User: The target is a response regulator from Chitinophagaceae.

Target sequence: MQILQCIIIDDEPLPRVLLCDYIKRVPYLQLAGAYANPLDALSVVQQQPIDLIFLDVQMPELNGVQFMELINGKSKVIFTTAYPNYALKGYELDVLDYLLKPISFERFLKAVSKAMPYTPMTEKVLFVKAEHKIIKVSLSEIQYIEGLKEYIAIHTPDKKIITLQSMKKMEEVLPAAEFMRTHKSFIVALDKIDSIDRNRIFIKNNVIPIGDTYKDPFFARLNNKNLL

Starting nanobody, numbered sequentially: QVQLVESGGGLVQAGGSLRLSCAASGFTYRIYNSWWYRQAPGKEREWVAAILVVLGLTWYADSVKGRFTISRDNAKNTVYLQMNSLKPEDTAVYYCNVLIRGAGVGPEEYWGQGTQVTVSA

Co-folded model of the target and the binder:
């Protein structure tokens, strides 16, 4: 069982005691220290591996925002605060979660569960050039691929990634067991198909065509996937 | 989007048992954390139980400890809440909540529609 080293930074003793008690109830967490002074905590974070920090947003000497900048993303952070308006700030600072005082054990547990290493599905990925960088795309998230002349659009639930690439090349690199070209301008993920009506494939709220020359291979493939 | 379907609710006499199920449909992601909540009419929603699937760790609210058991069937992508020794105060709509993490995407929370449990005296 992987144990996450965590610290508490809060200038008030009662929140520190409460969070210590909660940490003891979660077997994969180990308290490395609790600090009233954020400067003492900063030295600890810089000298040893700390996985998780519970950080009071408002402290007299160094506020939580300033502390986040000084650790430069080395540890996962959960903000704690008495003030709801700091929830929006947490999203801007890429914190793991945001806990409003008084903190219930249930909300604490939900926050720390996000720090758990999960075992991803065995993930195949693509690296594609987009927006002046290389973006990693998980094959399990790809719904379908759309041809746009010299470009393609990779459709996932969260975003559409546009990259300079041909449909032919994508067909060659994608695993044929999981993806199939259904049209000169479309490749679909077979596991994402919700339904098929005539020559139309439905994936969530999207309709993807099956071209005339692709019909026989597509439906032959469905028969091999236990079409009844 | 991910859809959760709760089932197993109904009417039962005090002292009886029910097993609620929460099945995830329409996706390939693994459920790795699940929470059950309940809400009686006119009351605030309250937490009942939690499971972290990877480690098999479970926690319960004091009001249900010893009577309720949360479990999961990974092959069916389903979470269960076994409720024994039911009392009239357990009457509520029960909600399944799951936390799912996919590759390249942060954790996402999904709620079921709710299932009614009514415990008669």
């Amino acid at each position: 069982m992987q144990i996450l080293q965590c610290i508490i930074i809060d200038d008030e003793p009662l929140p520190r005691v409460l969070l210590c008690d909660y940490i003891k109830r979660v077997p994969y967490l180990q308290l490395a220290g609790a600090y009233a002074n954020p400067l003492d905590a900063l030295s600890v974070v810089q000298q040893q591996p700390i996985d998780l920090i519970f950080l009071d947003v408002q402290m007299p000497e160094l506020n939580g925002v300033q502390f986040m900048e000084l650790i430069n993303g080395k540890s996962k952070v959960i903000f704690t605060t008495a003030y709801p308006n700091y929830a929006l700030k947490g999203y801007e600072l890429d914190v793991l979660d945001y806990l409003l005082k008084p903190i219930s054990f249930e909300r604490f547990l939900k926050a720390v569960s996000k720090a758990m290493p999960y075992t991803p599905m065995t993930e195949k990925v693509l690296f594609v050039k987009a927006e002046h960088k290389i973006i990693k795309v998980s094959l399990s998230e790809i719904q379908y691929i759309e041809g746009l002349k010299e470009y393609i659009a990779i459709h996932t639930p969260d975003k559409k990634i546009i990259t300079l690439q041909s449909m032919k090349k994508m067909e060659e690199v994608l695993p044929a067991a999981e993806f199939m070209r259904t049209h000169k301008s479309f490749i679909v993920a077979l596991d994402k198909i919700d339904s098929i009506d005539r020559n139309r494939i439905f994936i969530k709220n999207n309709v993807i065509p099956i071209g005339d020359t692709y019909k026989d291979p597509f439906f032959a493939r469905l028969n091999n996937k236990n079409l009844l | 989007q991910v859809q959760l379907v709760e089932s197993g609710g109904g009417l039962v006499q005090a002292g009886g048992s029910l097993r609620l199920s929460c099945a995830a449909s329409g996706f390939t992601y693994r459920i790795y954390n699940s929470w059950w909540y309940r809400q009686a009419p006119g009351k605030e929603r309250e937490w009942v139980a939690a499971i972290l699937v990877v480690l098999g760790l479970t926690w319960y609210a004091d009001s249900v400890k010893g009577r309720f058991t949360i479990s999961r069937d990974n092959a069916k992508n389903t979470v269960y809440l076994q409720m024994n020794s039911l009392k009239p105060e357990d009457t509520a709509v029960y909600y399944c909540n799951v936390l799912i993490r996919g590759a390249g995407v942060g954790p996402e929370e999904y709620w079921g529609q709710g299932t009614q449990v009514t415990v008669s005296a």

Expert: All structures and binding effects here are computed predictions that experiments would have to confirm.

User: The binder's Gly104, in CDR3, makes no stable target contact. What does glycine 104 to proline do to the strength of the complex?

Expert: Nothing notable is predicted. The binder shifts, but proline finds no partner either, so the starting design remains the running best.

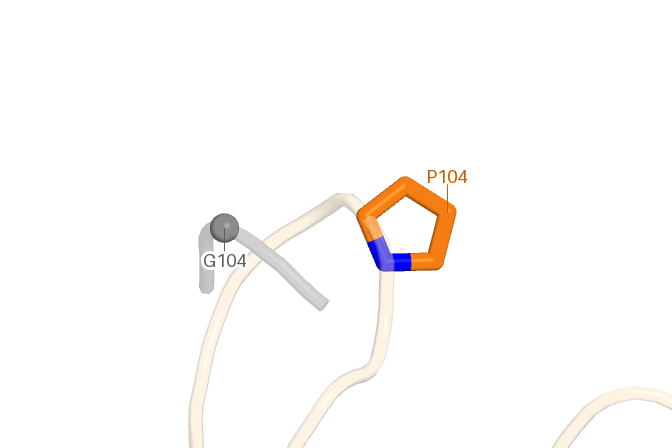
Glycine 104 to proline, with old in gray and new in orange; target residues, blue in close-ups, are too distant to appear. In every panel, a dashed line is a polar contact in that particular model; some don't hold up in repeat predictions, and the text doesn't count them.

User: Tyr29 in CDR1 rests against the target's Met121. Would tyrosine 29 to alanine leave binding unaffected?

Expert: Yes, predicted binding is essentially unaffected. Alanine loses that contact, suggesting it contributes little. The edit is not kept.

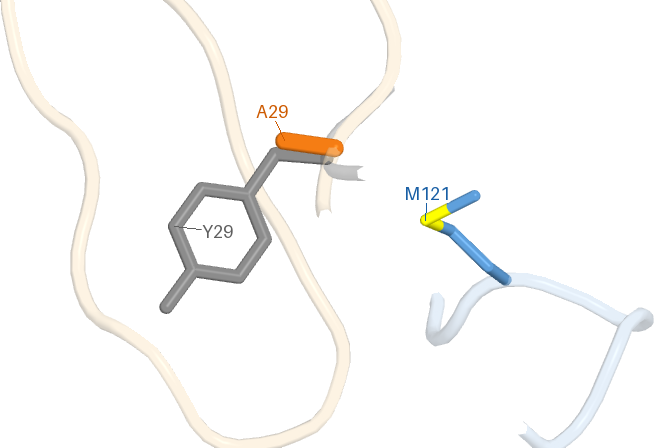
Tyrosine 29 to alanine, beside target Met121.

User: Asn33 in CDR1 hydrogen-bonds to the target's Ser113. Does the asparagine 33 to methionine variant retain, exceed or fall short of the running best's binding?

Expert: It is predicted to fall short. Methionine lies against target Leu109 and Ser113 without the hydrogen bond. Binder Arg101 gains a bond to the target's Met116 backbone, but binder Leu52 and Leu55 lose their respective contacts with Ser113 and Met116. The longer side chain probably displaces its neighbours.

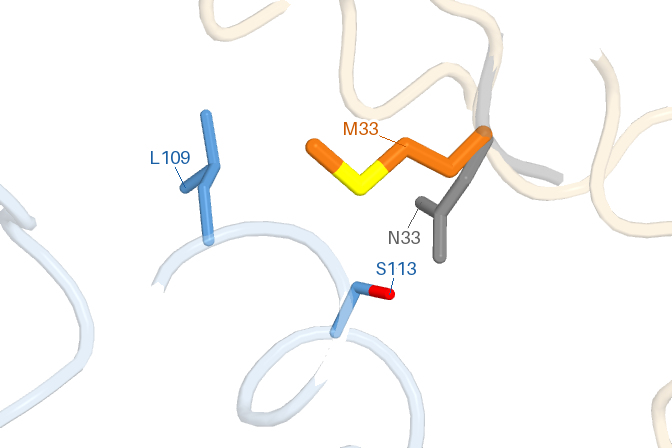
Asparagine 33 to methionine, with target Leu109 and Ser113.

User: In CDR3, Ala103 grazes the target's Tyr118, and Val105 has no lasting contact. Would alanine 103 to glycine plus valine 105 to tyrosine bind less well than the running best?

Expert: No, about as well in the prediction. Neither new residue engages the target, which may explain why, and neither is kept.

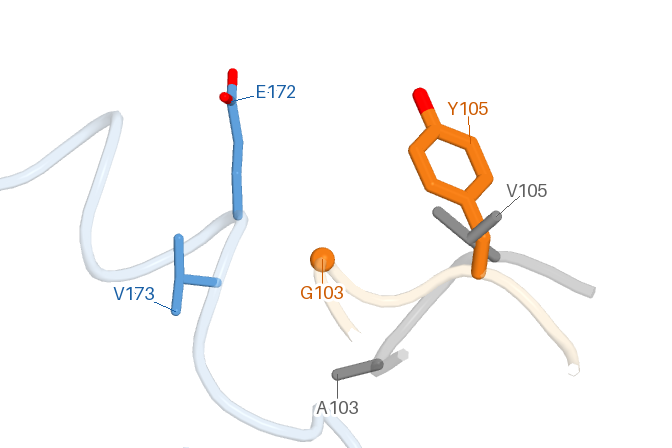
Alanine 103 to glycine and valine 105 to tyrosine, with target Glu172 and Val173.

User: Leu55 in CDR2 sits against the target's loop residues Met1, Tyr28 and Met116. Would one anticipate weaker binding from leucine 55 to tyrosine?

Expert: No, better binding is predicted, and this becomes the running best. Tyrosine gives up Tyr28, keeps both methionines and hydrogen-bonds to the target's Gln2 backbone. As the pose adjusts, binder Val54 also meets Met116. The ring probably suits the flexible methionines while adding a polar anchor that leucine's side chain cannot offer.

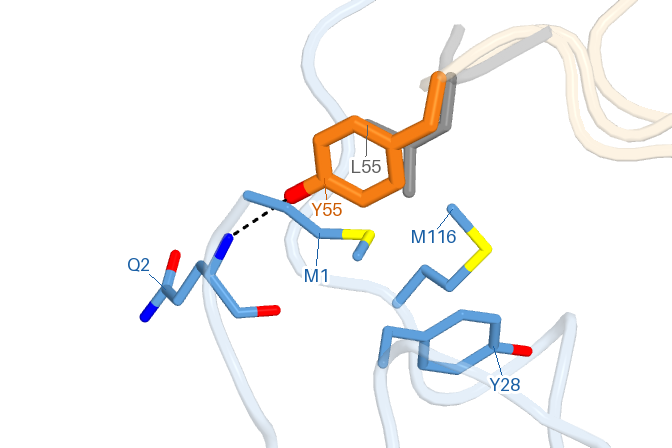
Leucine 55 to tyrosine, among target Met1, Gln2, Tyr28 and Met116.

User: The binder's Val105 still has no steady partner. Is it true that valine 105 to isoleucine would leave binding unaffected?

Expert: Yes, essentially no change is expected. The slightly larger side chain also fails to engage the target, and valine stays.

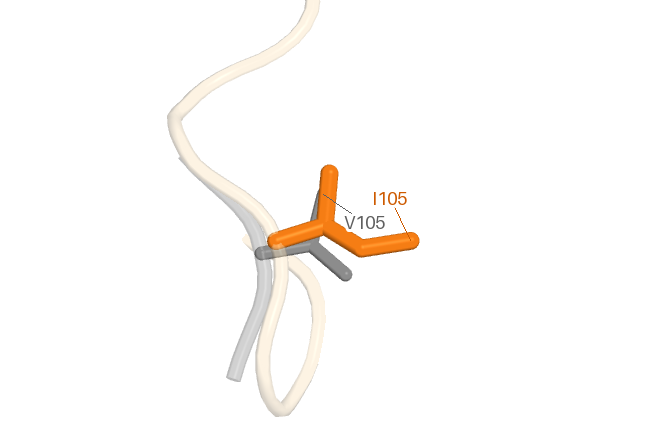
Valine 105 to isoleucine, with no target residue nearby.

User: Trp59 in CDR2 hydrogen-bonds to the target's Arg25 backbone and touches Val26, Phe105 and Leu109. What does tryptophan 59 to phenylalanine do to the strength of the complex?

Expert: Nothing notable, as modelled, so tryptophan stays. Phenylalanine loses the bond but keeps those nonpolar contacts and adds target Pro27. Elsewhere, the binder's Ile31 backbone bonds to target Tyr118, and binder Leu99 meets target Lys110. Either aromatic packing matters most here, or the new contacts offset the loss.

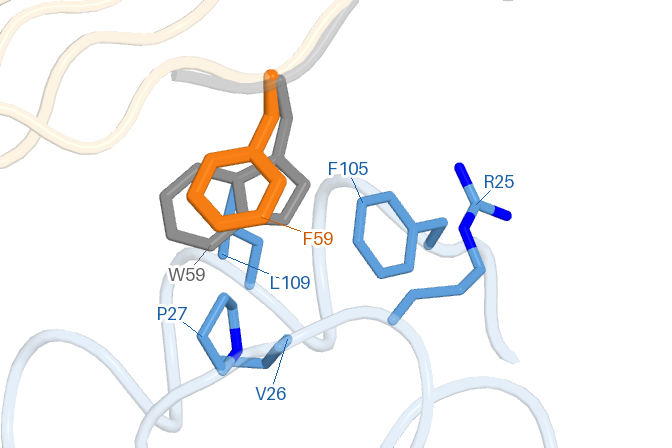
Tryptophan 59 to phenylalanine, with target Arg25, Val26, Pro27, Phe105 and Leu109.

User: Arg30 in CDR1 has no consistent target contact. Would arginine 30 to aspartate leave binding unaffected?

Expert: Yes, computed binding is about the same. Aspartate lands near the target's similarly charged Glu178, but any repulsion appears minor. Arginine stays.

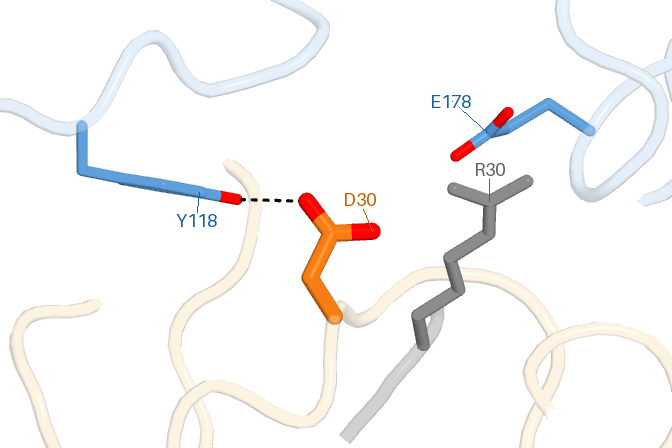
Arginine 30 to aspartate, with target Tyr118 and Glu178.

User: The binder's Tyr29 now lacks a stable contact, while Val54 in CDR2 leans on target Met116. Does tyrosine 29 to arginine plus valine 54 to arginine retain, exceed or fall short of the running best's binding?

Expert: It falls short in the prediction. Arg29 finds no partner, and Arg54 lies against target Thr119 instead of Met116. Losing that nonpolar contact may be the cost, but neither edit is tested alone.

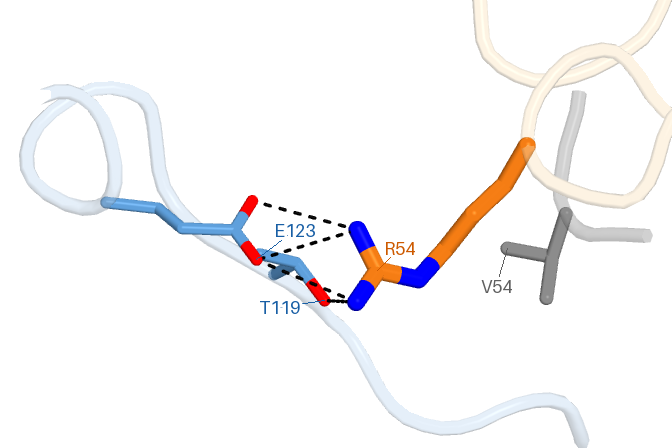
Valine 54 to arginine, with target Thr119 and Glu123.

User: In the running best, neither Val105 nor Pro107 in CDR3 holds a target contact. Would valine 105 to arginine plus proline 107 to phenylalanine bind less well?

Expert: No, it is predicted to bind better, and both edits join Tyr55 in the running best. Phe107 rests on the target's helical Lys114, while Arg105 has no steady partner. Packing along the lysine's hydrocarbon stem could help, as could freeing the loop from proline, but the credit cannot be assigned to either edit.

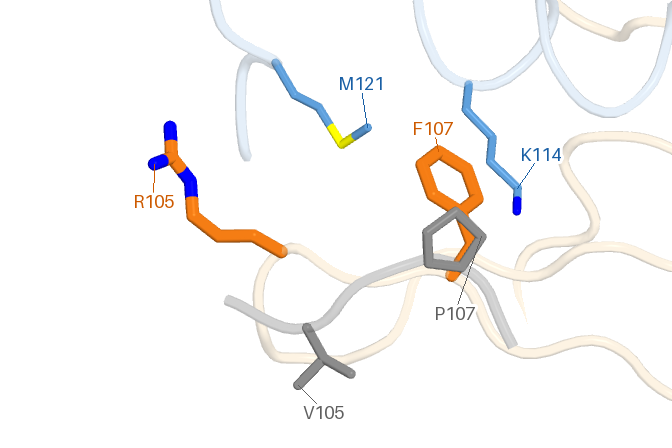
Valine 105 to arginine and proline 107 to phenylalanine, with target Lys114 and Met121.

User: The binder's Asn33 now only brushes target Ser113. Would one anticipate weaker binding from asparagine 33 to methionine in this setting?

Expert: Yes, much weaker binding is predicted. Methionine again contacts target Leu109 and Ser113. Binder Tyr32 picks up Ser113 and binder Trp59 picks up target Pro27, but framework Tyr37 loses its hydrogen bond to target Lys110. Since asparagine makes so little contact here, the likely problem is methionine's bulk altering the fit against the helix.

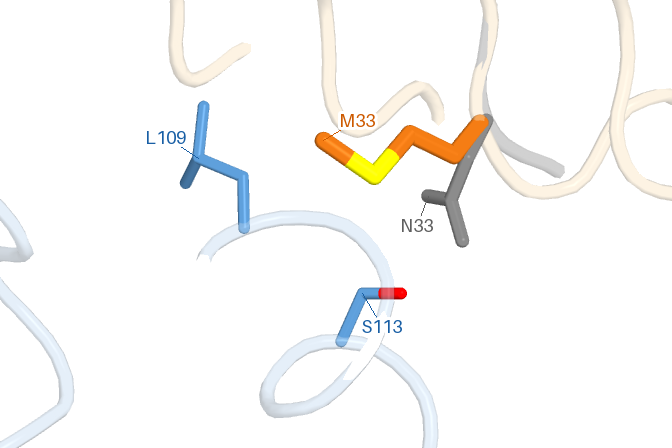
Asparagine 33 to methionine, beside target Leu109 and Ser113.

User: The binder's Gly104, now next to Arg105, still lacks a target partner. Would glycine 104 to proline leave binding unaffected here?

Expert: Yes, it is expected to be essentially unaffected. Proline again forms no lasting contact, and restricting this backbone seems to offer nothing. Glycine stays.

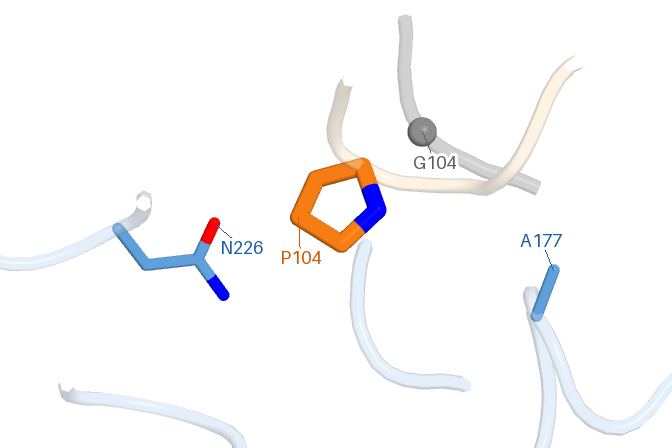
Glycine 104 to proline, with target Ala177 and Asn226.

User: The binder's Asn33 and Val54 only skim target Ser113 and Met116, respectively. What does asparagine 33 to methionine plus valine 54 to alanine do to the strength of the complex?

Expert: It is predicted to weaken it. Ala54 has no stable contact, and Met33 again meets Leu109 and Ser113. The binder's Tyr32 and Trp59 make the same gains as before, but Tyr37 loses its hydrogen bonds to both target Glu106 and Lys110. Methionine is the likely cause, since it is unfavorable alone.

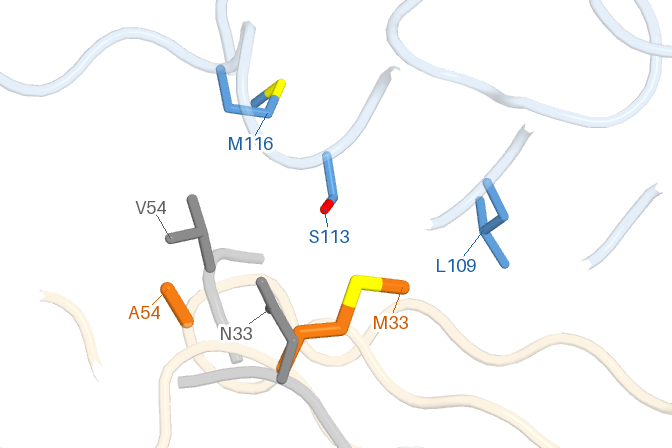
Asparagine 33 to methionine and valine 54 to alanine, with target Leu109, Ser113 and Met116.

User: Phe107 in CDR3 lies against target Lys114. Does phenylalanine 107 to aspartate retain, exceed or fall short of the running best's binding?

Expert: It is predicted to retain it, and phenylalanine stays. Aspartate also rests against Lys114, so a ring appears unnecessary. Its opposite charge may compensate for its smaller surface, although no salt bridge is seen.

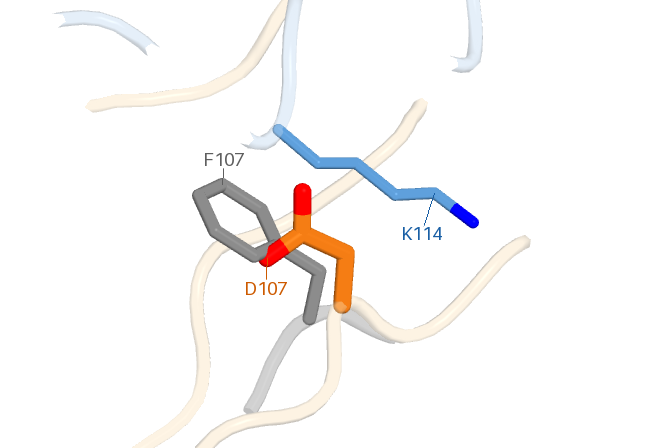
Phenylalanine 107 to aspartate, beside target Lys114.

User: Neither Ala103 nor Gly104 in CDR3 now engages the target. Would alanine 103 to serine plus glycine 104 to proline bind less well than the running best?

Expert: No, it is modelled to bind about as well. Neither replacement makes a stable contact, which probably explains the tolerance. Neither is kept.

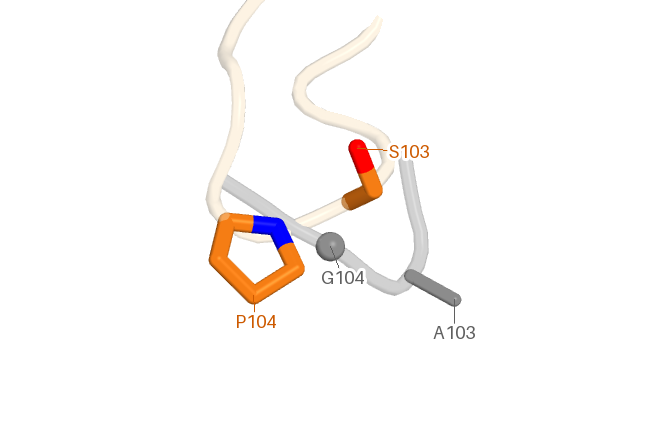
Alanine 103 to serine and glycine 104 to proline, with no target residue nearby.

User: Which design is best overall?

Expert: The one carrying leucine 55 to tyrosine, valine 105 to arginine and proline 107 to phenylalanine. It is predicted to bind better than the start, with a confidently modelled interface.

Final sequence: QVQLVESGGGLVQAGGSLRLSCAASGFTYRIYNSWWYRQAPGKEREWVAAILVVYGLTWYADSVKGRFTISRDNAKNTVYLQMNSLKPEDTAVYYCNVLIRGAGRGFEEYWGQGTQVTVSA

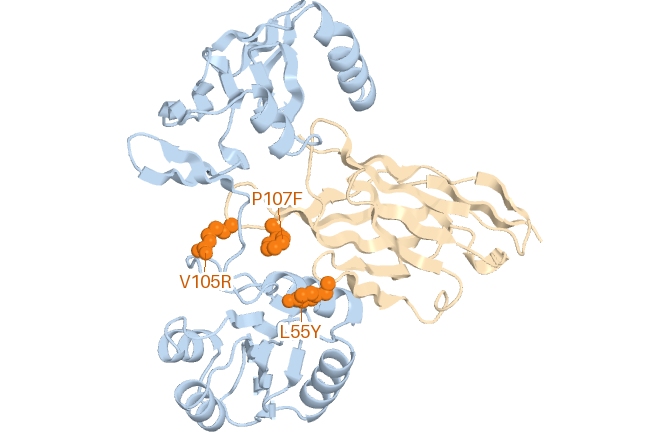
The final complex, with the target pale blue, the binder pale orange and side chains that differ from the start as orange spheres.

User: What does this target want from a binder?

Expert: The predictions favor aromatic packing and polar anchors along the target's helix from Phe105 to Lys114. The binder's Trp35, Trp47 and Leu99 cover it, Tyr37 bonds to target Glu106 and Lys110, and binder Asn97 and Glu109 add a hydrogen bond and a salt bridge to that lysine. Binder Leu52 and Leu57 meet target Tyr28, and binder Phe27 reaches target Leu190 and Leu222. None of these binder positions is varied, so their importance is inferred from contacts.

Among the edited positions, the predictions favor tyrosine at 55, combining methionine packing with a backbone hydrogen bond. Either tryptophan or phenylalanine serves at 59, and either phenylalanine or aspartate at 107. Positions 103 to 105 tolerate the replacements tried but form no steady contacts. The predictions favor keeping the small, polar asparagine at 33, and avoiding both methionine there and paired arginines at 29 and 54.